# Side-chain swaps in a minibinder against an Aquimarina AraC family regulator

The target was an AraC family transcriptional regulator from Aquimarina, possibly a single domain of it: MTDDKAKSILSSFFELEKAYFYKDINCNLYNTAKRLNTNQAYLSRIVNEYLHMSFREYINKLRIQYLLKIYHDDHKLKYYTVKAIGQELGFKSTNTFRKAFKEYAKTEFSNYKKTSLLLDQQ

The starting design was a 63-residue minibinder: MKKESKLTYEEAIKLLEKYAKNGLPEEDKKELEKLGNESAEDRFLIRMVLYMYEYLRRKREQQ

Co-folded model of the target and the binder:
């Protein structure tokens, strides 16, 4: 039987997600748990149990999904450095951004940029 | 994470090229969306194809 408290916290968490809270560099388990009126251990457990990954993995996934959604619609992003893109998404380091991107897109970000540019020229 | 991935990046790009050339029928779009909802492993690549296709389609119509 699912915990009604856990479902309420998840619902509030998804509302934060809709507000793009994950783009904030200070988006972490501690600050998010405080906003949701819970503690880190419980939030971590809820995310693992219901979303099947760690909090950090989930936030990084959301950041990469956001990039995928906007990369082609925001013409300025094609001129950003990899570092600037990572910072825009809230990643603390470029290496973390690259690793997350490769995990979810199954290719290096440099290859994604190249492919996107070539397809855009057609 | 599933034992088995059904879609690679290269396969996703081939799908995108196919749809960019021939169009993306509504029934195929719905099937892709369903597969992305059902497969966490394939979900990112399927969304990538749909977003890139829609961008290329809009760009072509603006020209």
């Amino acid at each position: 039987m699912t915990d009604d408290k856990a479902k309420s916290i998840l619902s509030s968490f998804f509302e934060l997600e809709k507000a793009y809270f994950y783009k904030d560099i200070n988006c972490n388990l501690y600050n998010t748990a405080k906003r949701l009126n819970t503690n880190q251990a419980y939030l971590s457990r809820i995310v693992n149990e219901y979303l099947h990954m760690s909090f950090r993995e989930y936030i990084n996934k959301l950041r990469i999904q956001y990039l995928l959604k906007i990369y082609h619609d925001d013409h300025k992003l094609k001129y950003y450095t990899v570092k600037a893109i990572g910072q825009e998404l809230g990643f603390k380091s470029t290496n973390t951004f690259r690793k997350a991107f490769k995990e979810y897109a199954k290719t290096e970000f440099s290859n994604y940029k190249k492919t996107s540019l070539l397809l855009d020229q057609q | 994470m599933k034992k088995e991935s059904k879609l690679t990046y290269e396969e996703a790009i081939k799908l995108l090229e196919k749809y960019a050339k021939n169009g993306l029928p509504e029934e195929d779009k719905k099937e892709l969306e369903k597969l992305g909802n059902e497969s966490a492993e394939d979900r990112f690549l399927i969304r990538m194809v749909l977003y890139m296709y829609e961008y290329l389609r809009r760009k072509r119509e603006q020209q």

The site was largely helical. Binder helix 4 lay along target residues L68, K69, H72, Y104, A105 and Y112, with D73 and D120 near its far end, while binder helix 2 met the target's K106, T107, T115 and L119. All structures and changes in binding described here were predicted, and none was measured. Each mutant was compared with the baseline, the best design up to that point.

## The surface from target A105 to L119

The binder swap L45F ranked lower than the starting design. Leucine had packed against the target's A105 and K106, whereas the mutant could not be placed with confidence. The ring may have been awkward to accommodate in this version of the interface.

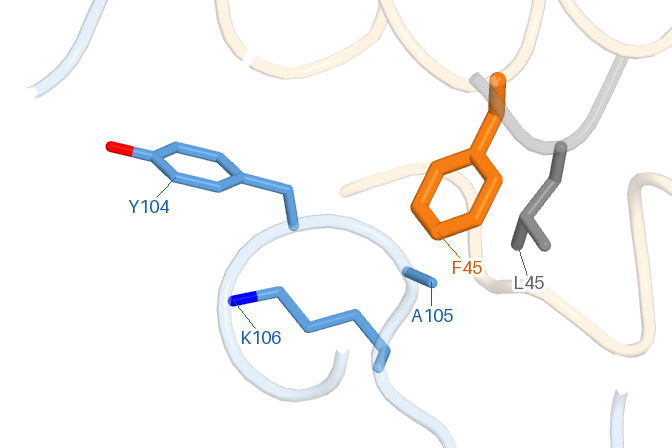
L45F beside target Y104, A105 and K106, with the old side chain in gray, the new one in orange and target residues in blue. The close-ups each come from a single predicted structure, whose polar contacts are dashed; a bond that most other predictions lack is treated as absent in the text.

On helix 2, Y9R was expected to hurt binding. Tyrosine had rested on the target's K106 and T107 and hydrogen-bonded to T115. Arginine gave no reliable model of the complex, perhaps because it replaced a flat ring with a flexible, positive side chain next to a target lysine.

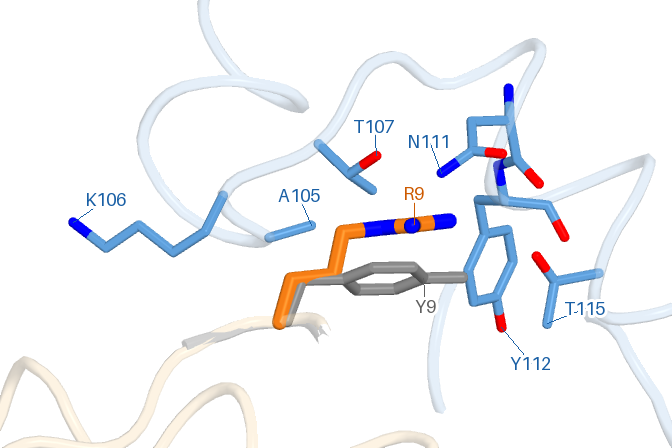
Y9R, overlaid on the baseline pose, near target K106, T107 and T115.

Shortening a helix 2 leucine with L16A also ranked lower. L16 had packed on the target's L119, and without it the binding mode was uncertain. Alanine was probably too short to cover that hydrophobic neighbour.

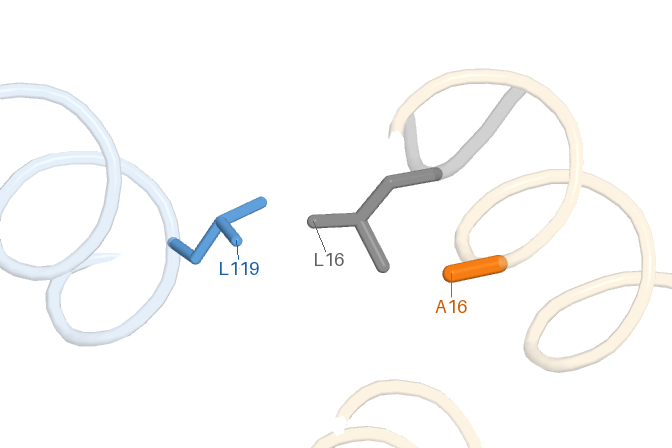
L16A opposite target L119.

Y9M was predicted to hurt, and no dependable pose remained. Methionine is uncharged, so charge alone could not account for both results at position 9. The shared loss of the ring against target K106 and T107, or of the bond to T115, was a likelier cause.

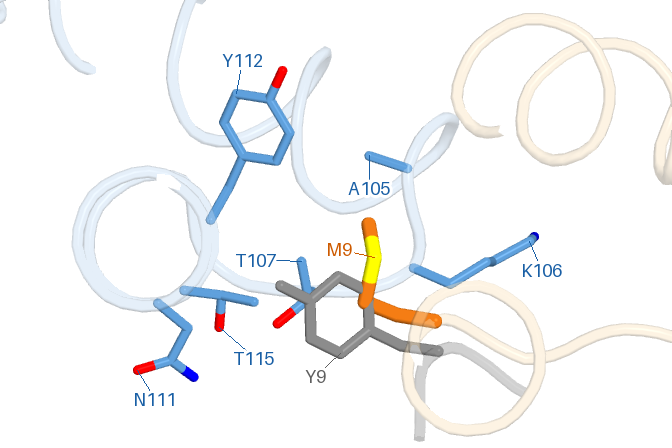
Y9M among target K106, T107, Y112 and T115.

## Along binder helix 4

The Y55N mutant ranked below the baseline. Tyrosine had packed against the target's H72 and D120 and hydrogen-bonded to the latter, while the mutant's placement was unresolved. Asparagine can form hydrogen bonds, but presumably lacked the reach and broad surface needed here.

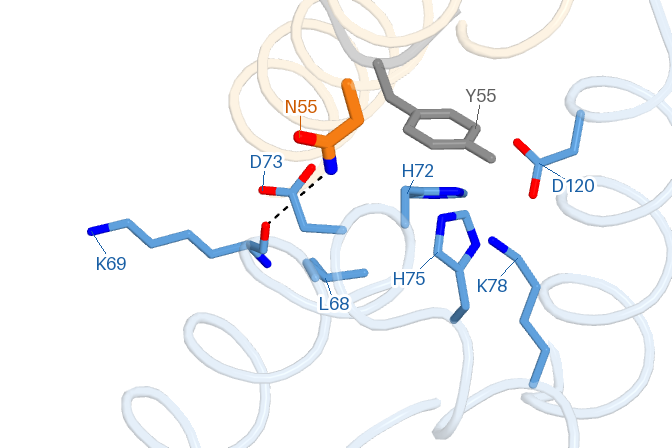
Y55N near target H72, D73 and D120.

M48F was expected to hurt as well. Methionine had nestled against the target's L68 and Y112, and phenylalanine yielded no trustworthy complex. Both are hydrophobic, which suggested that shape mattered: a flexible chain can settle where a rigid ring cannot.

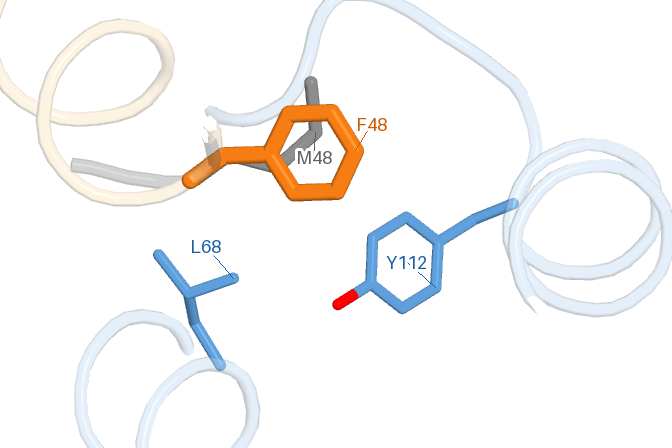
M48F beside target L68 and Y112.

Together, G36A, R47E and R57K left the ranking essentially unchanged and were not kept. Binder positions 36 and 57 had no persistent contact with the target before or after. R47 had only grazed the target's Q65, and glutamate grazed Q65 and L68. Such marginal contact may explain why even a charge reversal was tolerated.

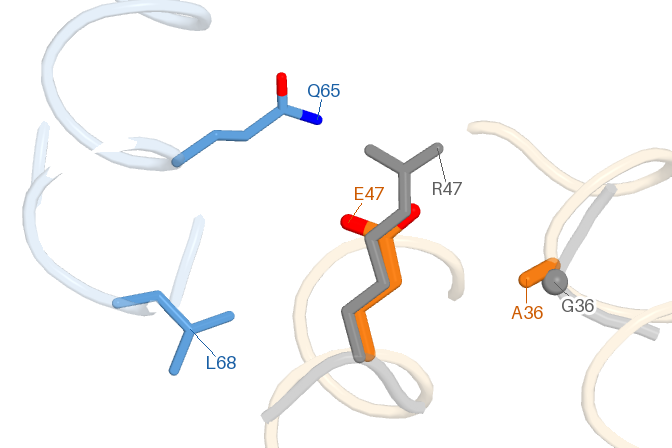
R47E and G36A, with target Q65 and L68.

## The hydrophobic face and its rim

A mutant combining Y9F, E41P and L56F ranked higher and became the baseline. F9 gave up the hydrogen bond to target T115 but packed on K106, T107, Y112 and T115, suggesting that the ring mattered more than the hydroxyl. E41 had brushed target K106, whereas proline, which often suits the start of a helix, made no lasting contact. F56 kept leucine's contact with target L119 and extended to D120, and binder E17 also came to rest on L119. The gain could not be assigned to any one swap.

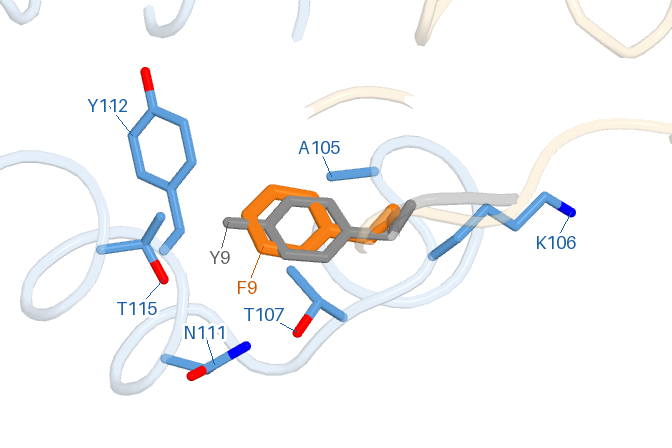
Y9F among target K106, T107, Y112 and T115.

The combination of L16A, F44I and Y51F ranked far lower, with no credible pose. In the baseline, L16 had only skimmed target L119, F44 had packed on I64, Q65, L68, Y104 and A105, and Y51 had lain on L68 and K69. L16A had already been unfavourable alone, but the share of each swap here was unknown.

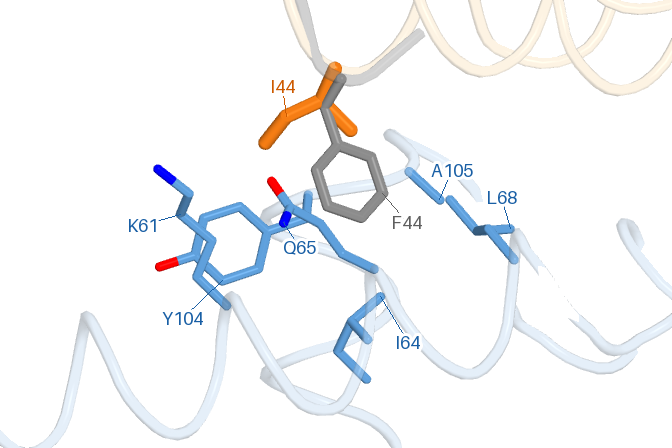
F44I, overlaid on the baseline pose, near target I64, Q65, L68, Y104 and A105.

R58W was expected to hurt. Arginine had formed a salt bridge with the target's D73, which neutral tryptophan cannot replace, and the mutant had no well-defined placement. Charge pairing appeared more useful than bulk at this edge.

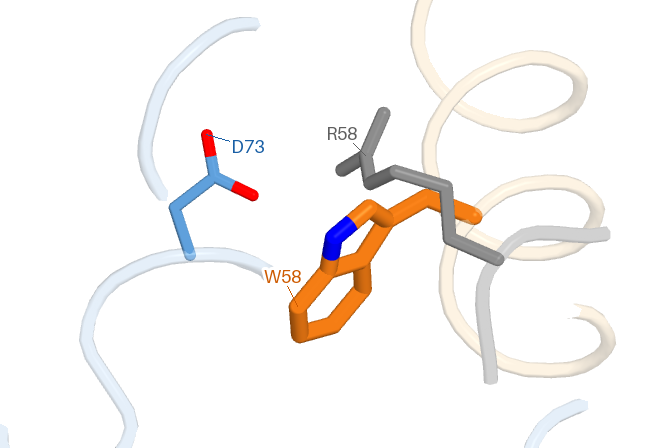
R58W opposite target D73.

With I13Y, the design ranked far below the baseline. Isoleucine had packed against the target's T115 and L119, while tyrosine left the complex poorly defined. The longer aromatic side chain may have crowded helix 2 away from the target.

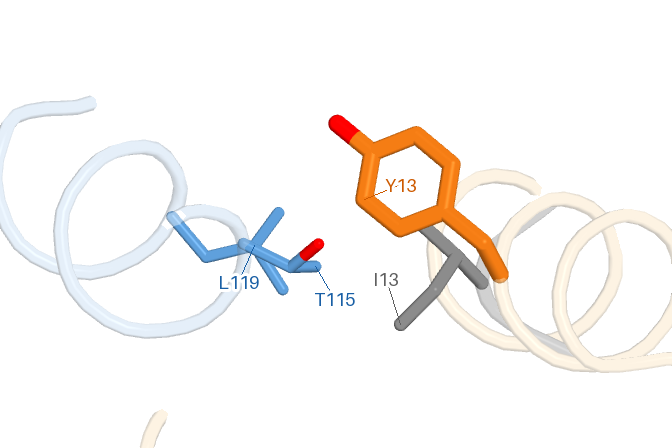
I13Y beside target T115 and L119.

Y51R was predicted to hurt severely, and its pose was unreliable. Tyrosine had covered the target's L68 and K69. Arginine probably offered the leucine a poorer packing surface while bringing positive charge close to the lysine.

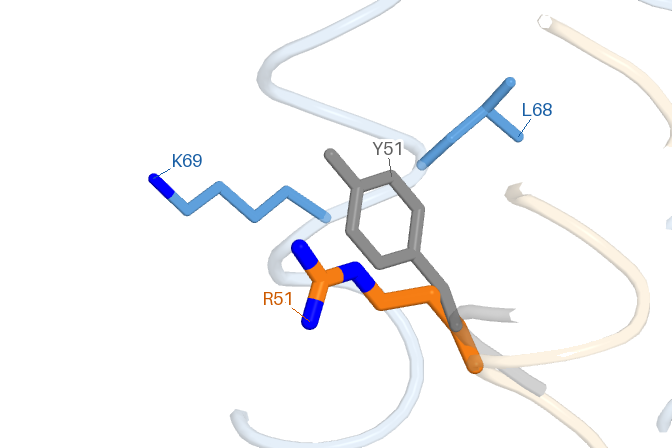
Y51R near target L68 and K69.

Swapping in E10D, F44Y and F56Y together ranked much lower and gave no convincing complex. E10 had made only glancing contact with target N111, F44 had occupied the patch around L68 and Y104, and F56 had packed on L119 and D120. Either new hydroxyl might have been costly to bury, but the swaps were not separated.

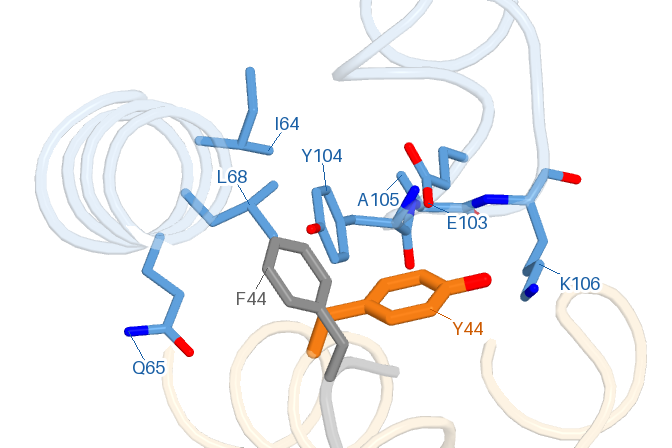
F44Y, overlaid on the baseline pose, near target I64, Q65, L68, Y104 and A105.

## Around target K61 and the flanking contacts

F44V ranked far higher and was adopted as the baseline. Valine retained phenylalanine's contacts with target Q65 and Y104, gave up I64, L68 and A105, and reached K61. Binder R43 no longer sat near the like charge of K61, although a hydrogen bond from binder R47 to Q65 was also lost. The smaller side chain may have let helix 4 seat more comfortably and eased that repulsion. Similarly branched isoleucine had been tried only alongside other swaps, so its poor result was no test of this idea.

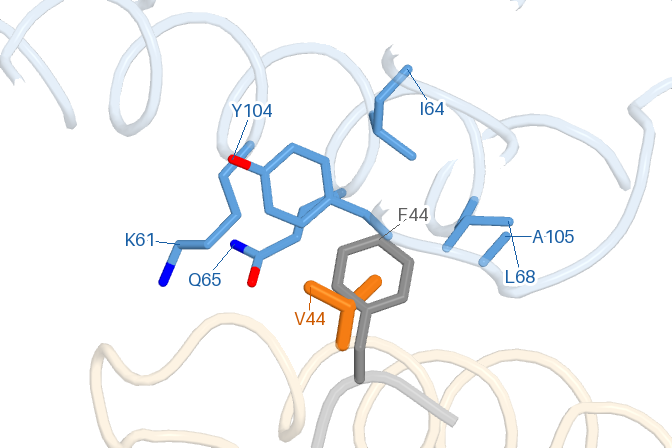
F44V among target K61, I64, Q65, L68, Y104 and A105.

A20L was expected to help and was carried into the baseline. Neither alanine nor leucine made sustained contact with the target. Elsewhere, binder R60 gained a hydrogen bond to target Q122, while binder K59 lost its bond to the D120 backbone. The contacts did not clearly explain the gain, though better packing within the binder was one possibility.

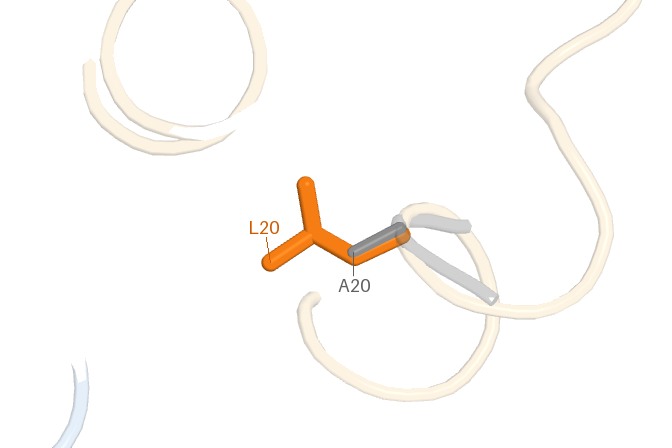
A20L, with no target residue close enough to be drawn.

The Y51E mutant ranked lower. Glutamate still packed on the target's K69 but lost tyrosine's contact with L68. Since side chains of both charges had now fared worse here, covering the leucine seemed more important than complementing the lysine.

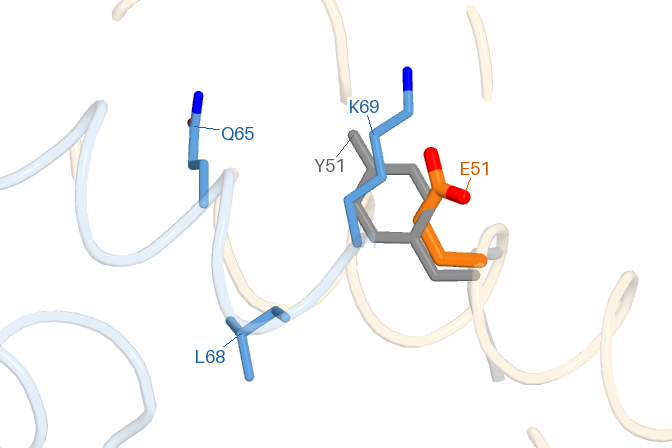
Y51E near target Q65, L68 and K69.

On this baseline, L45F ranked about level and was not retained. Phenylalanine packed on target A105 and K106 just as leucine had. The binder gained a backbone hydrogen bond from L7 to K106 and packing of M48 on A105, but R43 again approached the like-charged K61. It also lost a backbone hydrogen bond from S39 to K61 and the packing of P41 on target M53 and Y104. These shifts may have cancelled out, and the contrast with the starting design suggested that the ring's cost depended on its surroundings.

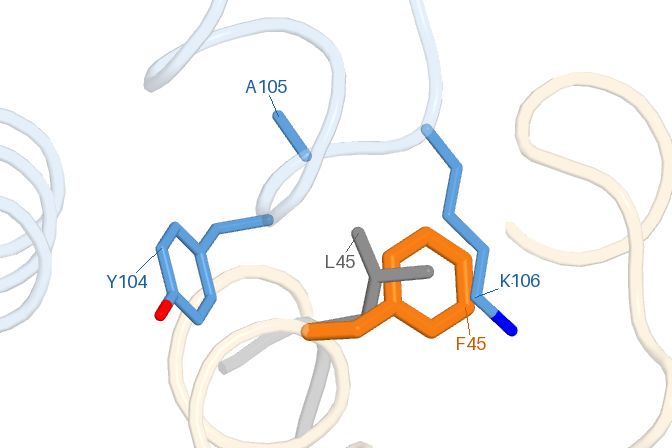
L45F beside target Y104, A105 and K106.

## The assembled interface

The best design overall carried Y9F, A20L, E41P, F44V and L56F. It ranked far higher than the starting design, and its interface was predicted with confidence.

Its sequence was: MKKESKLTFEEAIKLLEKYLKNGLPEEDKKELEKLGNESAPDRVLIRMVLYMYEYFRRKREQQ

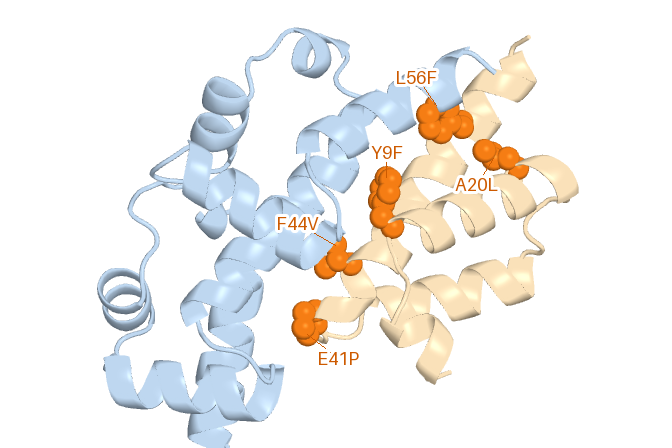
The final complex, with the target in pale blue, the binder in pale orange and the side chains that differ from the start as orange spheres.

## What the predictions favoured for this target

The predictions favoured a largely hydrophobic face on binder helix 4. Small, branched V44 against target K61, Q65 and Y104 gave the clearest gain. Leucine sufficed at 45 against A105 and K106, flexible methionine suited 48 against L68 and Y112, and tyrosine was preferred at 51 over L68 and K69 and at 55 against H72. M52 also packed on H72 and Y112 but was never varied. At the acidic edge, binder R58 paired with target D73, and the untested K59 with D120.

On helix 2, the models favoured an aromatic ring at 9 against target K106 and T107, compact isoleucine at 13 against T115, and leucine over alanine at 16 and 20, the latter without touching the target. F9, P41 and F56 were supported only as a group.

The swaps to avoid, by these predictions, were above all tyrosine at 13 and arginine at 51. Glutamate at 51, arginine or methionine at 9, alanine at 16, phenylalanine at 48, asparagine at 55 and tryptophan at 58 were also expected to weaken binding.